Client: The target is a Secretin/TonB short N-terminal domain-containing protein from a plant metagenome.

Target sequence: MRLHDALQQYSEITGRSVLYDARQVAGLYSAPVQGVLDPDEALRKLISLSGLSPHFSGADAFMLKARPRGSGELSPLVAQAFHAQVQSRVTQALCDEPALEARTYHLTLLFTVGPERRIEGLRVHAQGRPELEAPVHARLDGLPIGMTAPTDLPQPLTLQLSGQDERVRQECAP

Starting minibinder: PPPARYPRLRGPEETMRRVARIAARDPGLRVREEDGYYIFWFDDPRRTAEDLMEFLARAEDELA

Here is the predicted structure of the unmutated complex.
């Protein structure tokens, strides 16, 4: 299975949102995952052939390409902080969107965080729910992230976002 | 307690302990270890997410 499709399925099944570099995932294939595994172990196995390393921030996950030591390596802590900020700002922006009130959606978001620290080049896909795409796009287009994208972070990014994510429940609670 | 939205960071234990010691030099920067994660945040709400990024970058440079 193509890794992008496998990550979409993973996010839909587990309810865990996943953030990754779209180009690094393009053209890669998932490893088979058999049996009932916890979500962390399942993700590690699913990407085990890809050269990507998973990073977890609470319930959320993001992935970075493993790199040789000492060669322009992106800081793991800086990358973790940036990815968490992106996921938090996107989630907060969607909390009050009436079309998403039921929390039964799954969104695939493709975007860049530009030099003005805002979402640019946004494309929204809501599988099976195309009526959600316009209101989500309106909420997220130009959204301030408030944090400069790290130097050499590969972009564009893909965010597989589930309405069932624990972050959504925590951040959108009344 | 730290705000729920602040990033929960993970890395090698000795690395994270050293980063936490560097954080202790800034009295406005808080640190908490929970369940194998480290959380760093500022008491002053005027300190931004970019300030956190700058701290993390400097701390990692110091460890290099």
């Amino acid at each position: 299975m193509r890794l992008h499709d496998a990550l979409q399925q993973y996010s839909e099944i587990t309810g865990r949102s996943v953030l990754y570099d779209a180009r690094q995932v393009a053209g890669l294939y998932s490893a088979p995952v058999q049996g009932v595994l916890d979500p962390d172990e399942a993700l590690r196995k699913l990407i085990s052939l890809s050269g990507l390393s998973p990073h977890f921030s609470g319930a959320d996950a993001f992935m970075l390409k493993a790199r040789p030591r000492g060669s322009g390596e992106l800081s793991p802590l800086v990358a973790q902080a940036f990815h968490a900020q992106v996921q938090s700002r996107v989630t907060q922006a969607l909390c009050d969107e009436p079309a998403l009130e039921a929390r039964t959606y799954h969104l695939t978001l493709l975007f860049t965080v530009g030099p003005e620290r805002r979402i640019e080049g946004l494309r929204v896909h809501a599988q099976g729910r195309p009526e959600l795409e316009a209101p989500v796009h309106a909420r997220l287009d130009g959204l301030p992230i408030g944090m400069t994208a790290p130097t050499d972070l590969p972009q564009p990014l893909t965010l597989q976002l589930s309405g069932q994510d624990e972050r959504v429940r925590q951040e959108c609670a009344p | 307690p730290p705000p729920a939205r602040y990033p929960r960071l993970r890395g090698p234990e000795e690395t994270m302990r050293r980063v936490a010691r560097i954080a202790a030099r800034d009295p406005g920067l808080r640190v908490r270890e929970e369940d194998g994660y480290y959380i760093f945040w500022f008491d002053d709400p005027r300190r931004t997410a970019e300030d956190l990024m700058e701290f993390l970058a400097r701390a990692e440079d110091e460890l290099a």

Consultant: All structures and binding effects here are computed estimates, which only experiments could confirm.

Client: The first design carries p.Leu9Phe, at a binder loop residue that rests against target Leu77 and Gln80. What happens?

Consultant: Predicted binding is reduced, and the binder has no reliable placement. A rigid aromatic ring may fit this helical surface less well than leucine.

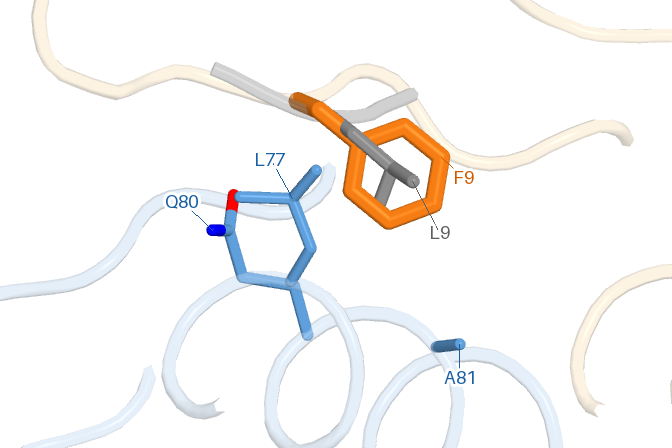
Binder p.Leu9Phe near target Leu77, Gln80 and Ala81, with the old side chain gray, the new one orange and target residues blue. Only one of the repeated predictions is pictured each time, with dashes for its possible hydrogen bonds; the description keeps to bonds found in a majority of the models.

Client: Next door, Arg10 hydrogen-bonds through its backbone to target Gln80. What about p.Arg10Leu?

Consultant: It is inferior by the score, with an uncertain binding position. Leucine has the same backbone, so the lost polar side chain may be what matters.

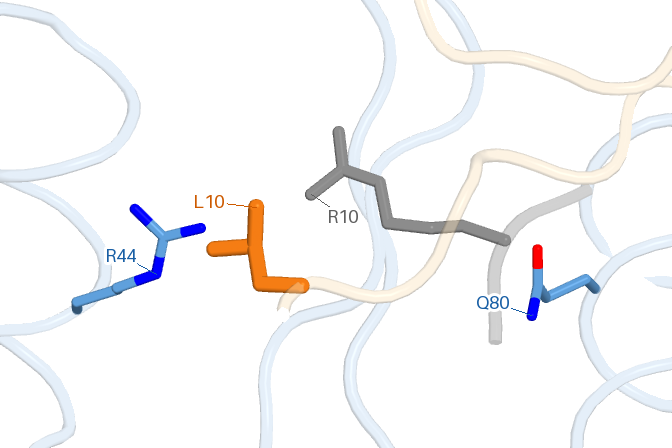
Binder p.Arg10Leu overlaid on the parent's pose, near target Arg44 and Gln80.

Client: In the binder's second helix, Ala57 just grazes target Val78. How does p.Ala57Arg fare?

Consultant: Predicted binding is improved, and this design becomes the parent. Arg57 makes no lasting target contact, so the contacts leave the gain unexplained.

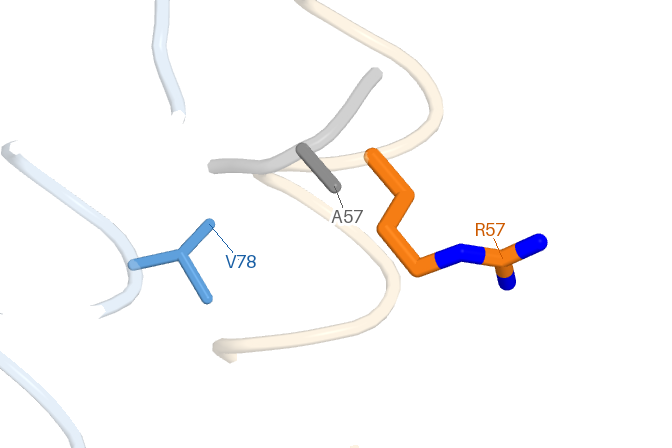
Binder p.Ala57Arg beside target Val78.

Client: In this parent, Leu9 lies against target Leu77, Gln80 and Ala81. What does p.Leu9Val do?

Consultant: It is predicted to destabilize the complex greatly, and no dependable pose emerges. Valine is probably too short to span that patch.

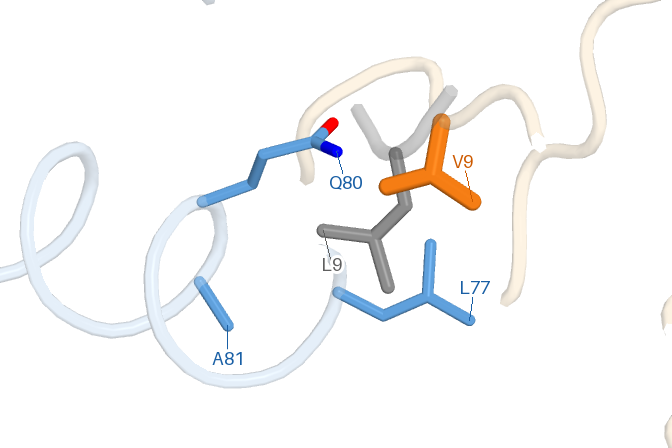
Binder p.Leu9Val near target Leu77, Gln80 and Ala81.

Client: Glu60, in the second helix, hydrogen-bonds to the backbone of target Gly72, Glu73 and Leu74, and touches Gly72 and Leu74. And p.Glu60Ile?

Consultant: Expected affinity falls sharply, and the docking is uncertain. Isolatedly hydrophobic and branched near the backbone, isoleucine may lack the reach and polar tip that suit the start of this target helix.

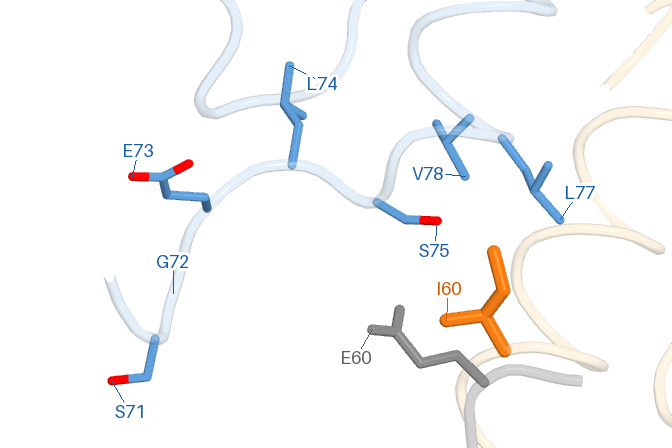
Binder p.Glu60Ile beside target Gly72, Glu73, Leu74 and Ser75.

Client: Take p.Pro1Met with p.Met53Tyr. Pro1 has no regular target contact, while Met53, in the second helix, sits against target Val78 and Met147.

Consultant: The pair is expected to enhance affinity, and both are carried forward. Met1 makes no lasting contact. Tyr53 keeps methionine's partners, adds target Phe82 and Thr148, and hydrogen-bonds to the Thr148 backbone. Binder Arg57 now meets target Val78 and binder Glu60 bonds to target Ser75, while binder Leu9 and Leu56 lose some packing. A ring bridging the target's helix and loop plausibly helps, though neither mutation is tested alone.

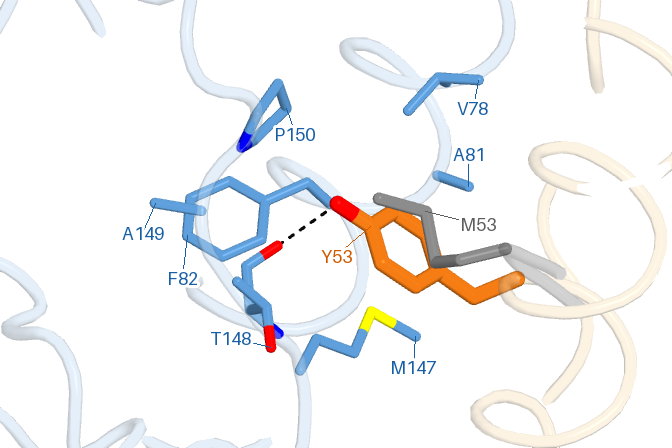
Binder p.Met53Tyr among target Val78, Phe82, Met147 and Thr148.

Client: Arg18, in the first helix, forms a salt bridge with target Glu73. What comes of p.Arg18Ile?

Consultant: Predicted binding is strongly reduced. Ile18 only brushes that glutamate and cannot pair with its charge, which likely explains the loss.

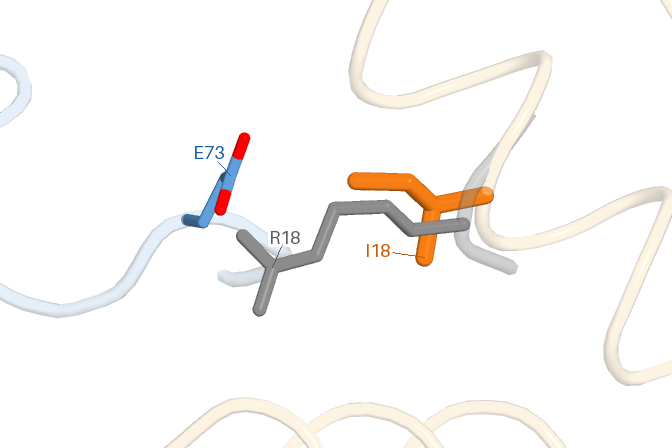
Binder p.Arg18Ile beside target Glu73.

Client: Glu60 now touches target Leu74 and hydrogen-bonds to the side chain and backbone of target Ser75. How about p.Glu60Arg?

Consultant: This design is superior by the score and becomes the parent. Arg60 gives up those bonds but lies against target Leu74 and Val78. Its long, flexible stem may cover them while its charged tip stays in water, a combination isoleucine cannot offer.

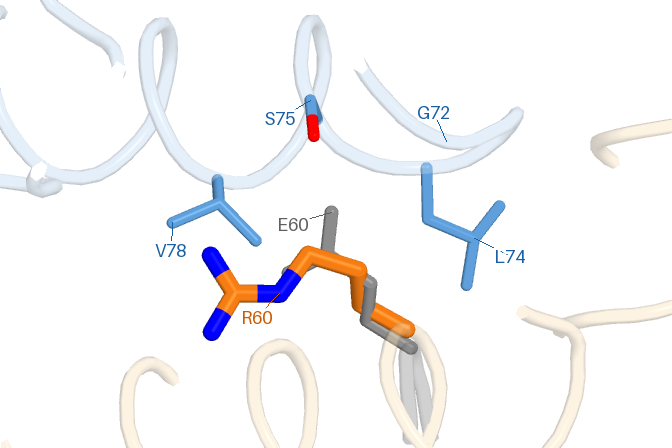
Binder p.Glu60Arg near target Leu74, Ser75 and Val78.

Client: Pro2, in the opening loop, has no persistent contact with the target. Does p.Pro2Met matter?

Consultant: Yes, it is expected to reduce affinity greatly. Met2 finds no steady partner either, and binder Leu9 gains packing on target Ala81. The contacts do not account for the drop.

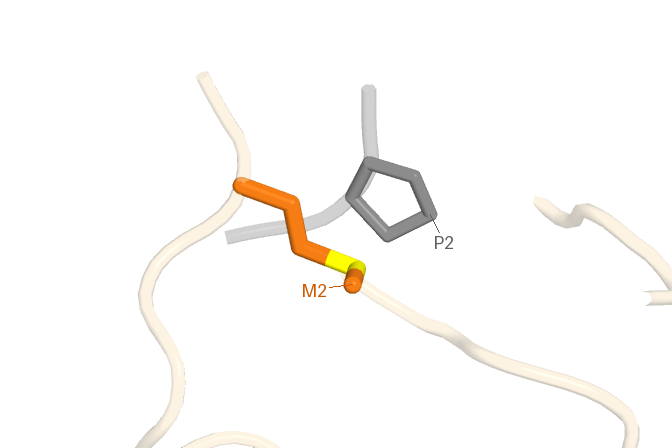
Binder p.Pro2Met, with no target residue close enough to draw.

Client: Leu9 only skims target Leu77, Gln80 and Ala81 in the current parent. What does p.Leu9Val do here?

Consultant: The design is far inferior by the score, without a settled pose. Even light contact may depend on leucine's length, or valine may alter the loop's shape.

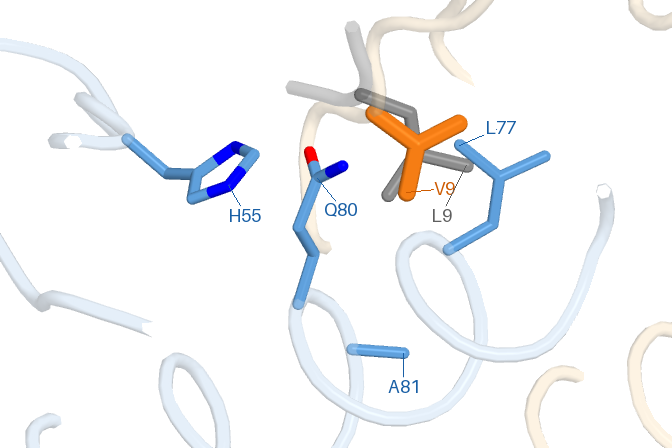
Binder p.Leu9Val near target His55, Leu77, Gln80 and Ala81.

Client: And p.Pro2Met together with p.Leu9Val, at that non-contacting proline and lightly touching leucine?

Consultant: Predicted binding is again greatly reduced, and the placement is unreliable. Each is unfavorable alone, and neither rescues the other.

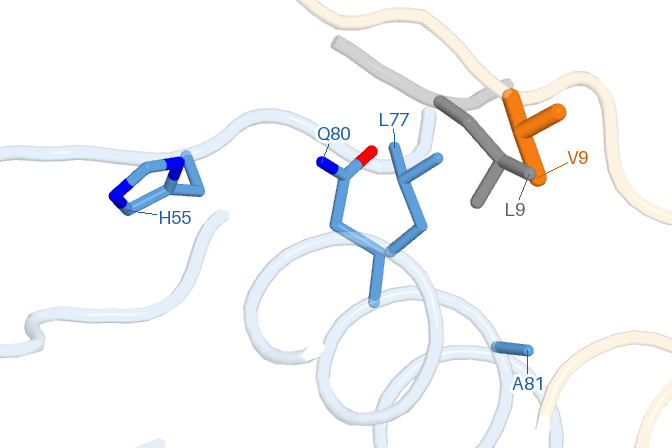
Binder p.Leu9Val in the double mutant, near target His55, Leu77, Gln80 and Ala81.

Client: Consider p.Arg8Ser with p.Tyr53Val. Loop residue Arg8 grazes target His55, Ser57 and Gln80. Tyr53 touches target Val78, Phe82, Met147 and Thr148, bonding to the last one's backbone.

Consultant: Together they are predicted to destabilize the complex severely, leaving no trustworthy pose. Valine lacks tyrosine's reach and hydroxyl, a plausible cause, but the serine may contribute too.

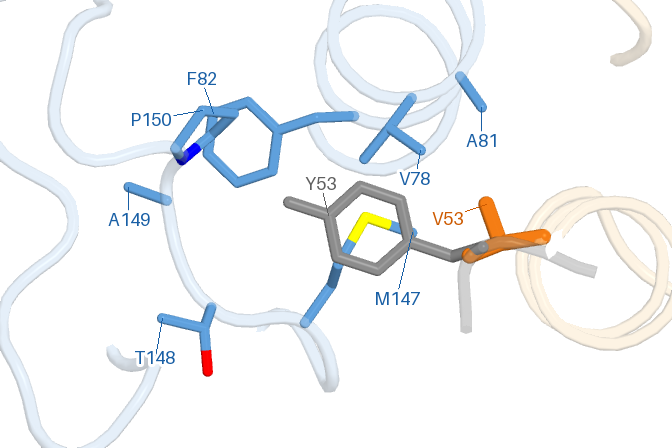
Binder p.Tyr53Val among target Val78, Phe82, Met147 and Thr148.

Client: Pro7, also in the loop, rests on target Ala81. What is the effect of p.Pro7Val?

Consultant: Expected affinity drops steeply, and the binder's position is unclear. Valine is similarly small and nonpolar, so proline's ring and restrained backbone may be what count.

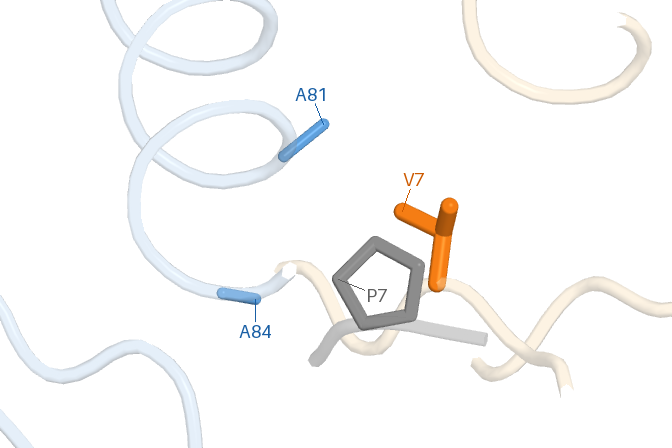
Binder p.Pro7Val beside target Ala81 and Ala84.

Client: Next is p.Arg18Glu with p.Tyr37Asn. Arg18 pairs with target Glu73, and Tyr37, on the binder's second strand, hydrogen-bonds to the backbone of target Phe56.

Consultant: This one is far inferior by the score. Neither new residue holds a target contact. Glu18 probably repels target Glu73, and Asn37 may be too short to reach the target strand, but their shares cannot be separated.

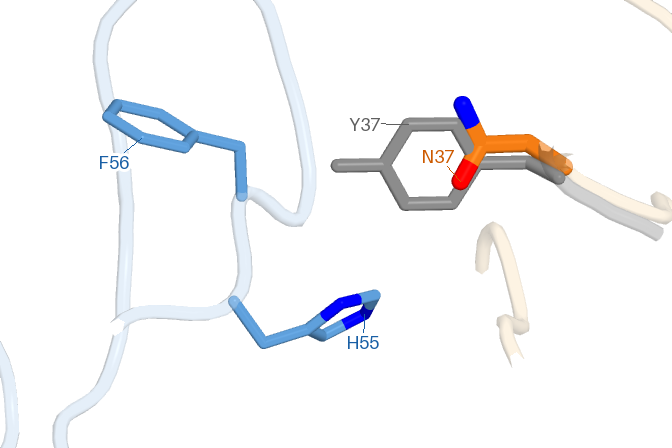
Binder p.Tyr37Asn near target His55 and Phe56.

Client: Back at Pro7, against target Ala81, what about p.Pro7Glu?

Consultant: Predicted binding is much reduced, with no well-defined pose. As with valine, the loop may lose rigidity, and a charge is a poor match for alanine's methyl group.

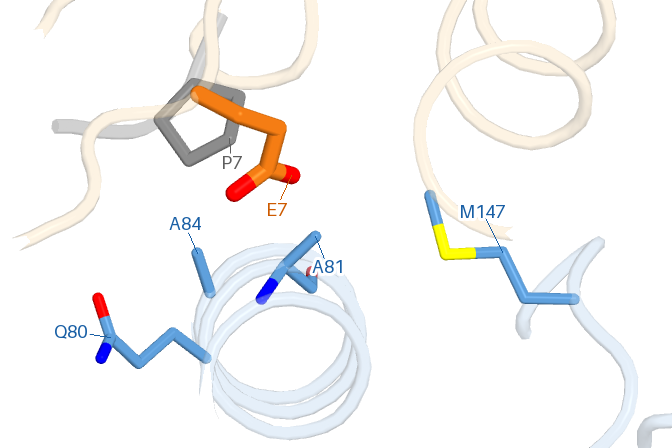
Binder p.Pro7Glu overlaid on the parent's pose, near target Gln80, Ala81, Ala84 and Met147.

Client: Suppose p.Pro7Ile comes with p.Arg60Glu, changing the residues that rest on target Ala81 and on target Leu74 and Val78, respectively?

Consultant: The combination is expected to reduce affinity sharply, and its docking is doubtful. It removes the proline again and reverses a favorable mutation, so both may contribute.

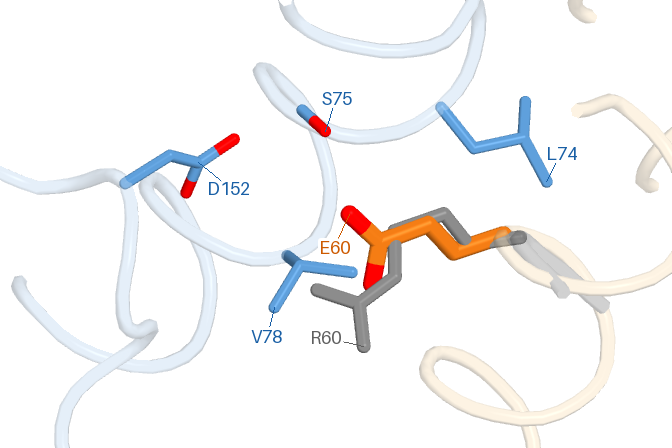
Binder p.Arg60Glu overlaid on the parent's pose, near target Leu74, Ser75, Val78 and Asp152.

Client: In the second helix, Leu56 lightly touches target Leu74, Leu77, Val78 and Ala81, and Ala59 grazes target Leu74. What of p.Leu56Asp with p.Ala59Asn?

Consultant: They are predicted to destabilize the complex greatly, and no convincing pose results. Both put polar groups against a hydrophobic surface, and both could weaken the binder's helix. Neither can be singled out.

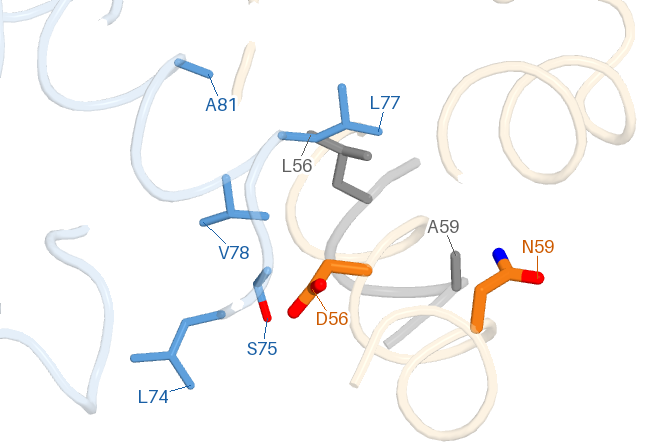
Binder p.Leu56Asp and p.Ala59Asn facing target Leu74, Leu77, Val78 and Ala81.

Client: Arg10 still has its backbone bond to target Gln80. How does p.Arg10Phe compare?

Consultant: It is inferior by the score. Phe10 keeps that bond and packs against target His55, while binder Glu50 gains contact with target Met147. Those additions do not explain a loss, but together with the leucine result, it suggests this position disfavors hydrophobic side chains.

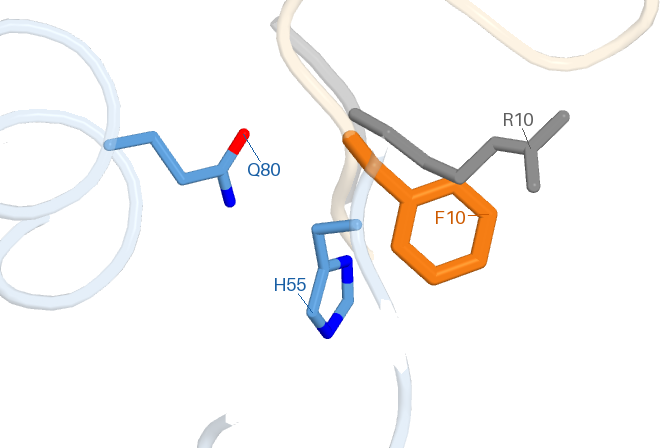
Binder p.Arg10Phe near target His55 and Gln80.

Client: And p.Arg10Gln with p.Trp41Phe? Arg10 has that same backbone bond, and Trp41, on the second strand, has no sustained target contact.

Consultant: Predicted binding is improved, and both mutations are kept. Gln10 retains the bond to target Gln80, Phe41 makes no lasting target contact, and binder Tyr37 gains packing against target Phe56. Glutamine fits the apparent preference for polarity, but either mutation could be responsible.

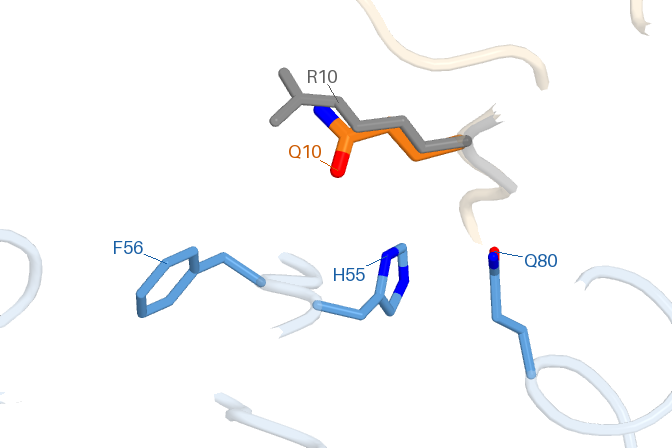
Binder p.Arg10Gln near target His55, Phe56 and Gln80.

Client: Which design is best overall?

Consultant: That last one, which combines p.Pro1Met, p.Arg10Gln, p.Trp41Phe, p.Met53Tyr, p.Ala57Arg and p.Glu60Arg. Its predicted binding is greatly improved over the start, and its interface is modelled with confidence.

Final sequence: MPPARYPRLQGPEETMRRVARIAARDPGLRVREEDGYYIFFFDDPRRTAEDLYEFLRRARDELA

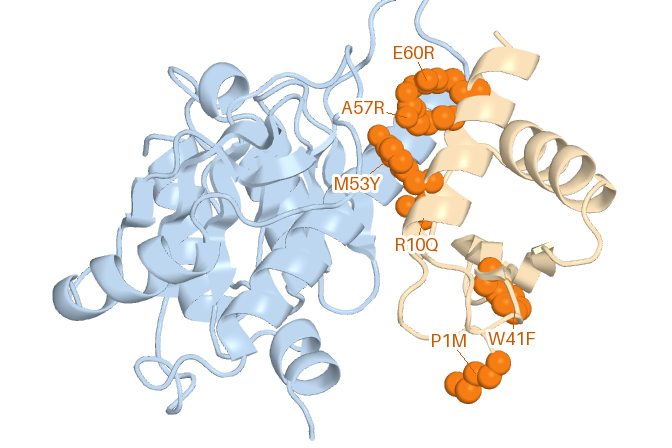
The final complex, with the target pale blue, the binder pale orange and side chains that differ from the start as orange spheres.

Client: So what does this target want from a binder?

Consultant: The predictions favor covering the hydrophobic face of its helix. In the best design, binder Val19, Arg60 and Leu63 meet target Leu74, binder Met16 meets target Leu77, and the arginines at binder positions 57 and 60 lie over target Val78. A large aromatic with a hydroxyl, binder Tyr53, links that helix to the target loop at Met147 and Thr148.

Around this core, they favor polar partners. Binder Arg18 supplies a positive charge for target Glu73, and binder Thr15 adds a hydrogen bond. Binder Tyr37 reaches the backbone of target Phe56, and binder Glu50 pairs with target Gln85 and Arg89. In the binder's loop, they favor prolines at 2 and 7, leucine at 9 and a polar residue at 10.

They disfavor replacing those loop residues with the alternatives that lower the ranking, such as valine at 7 or 9 and hydrophobic groups at 10. They also argue against losing the positive charge at binder position 18 and against isoleucine at 60. On the weaker evidence of paired mutations, it seems best to avoid shrinking binder Tyr37 or Tyr53, or making binder positions 56 and 59 polar.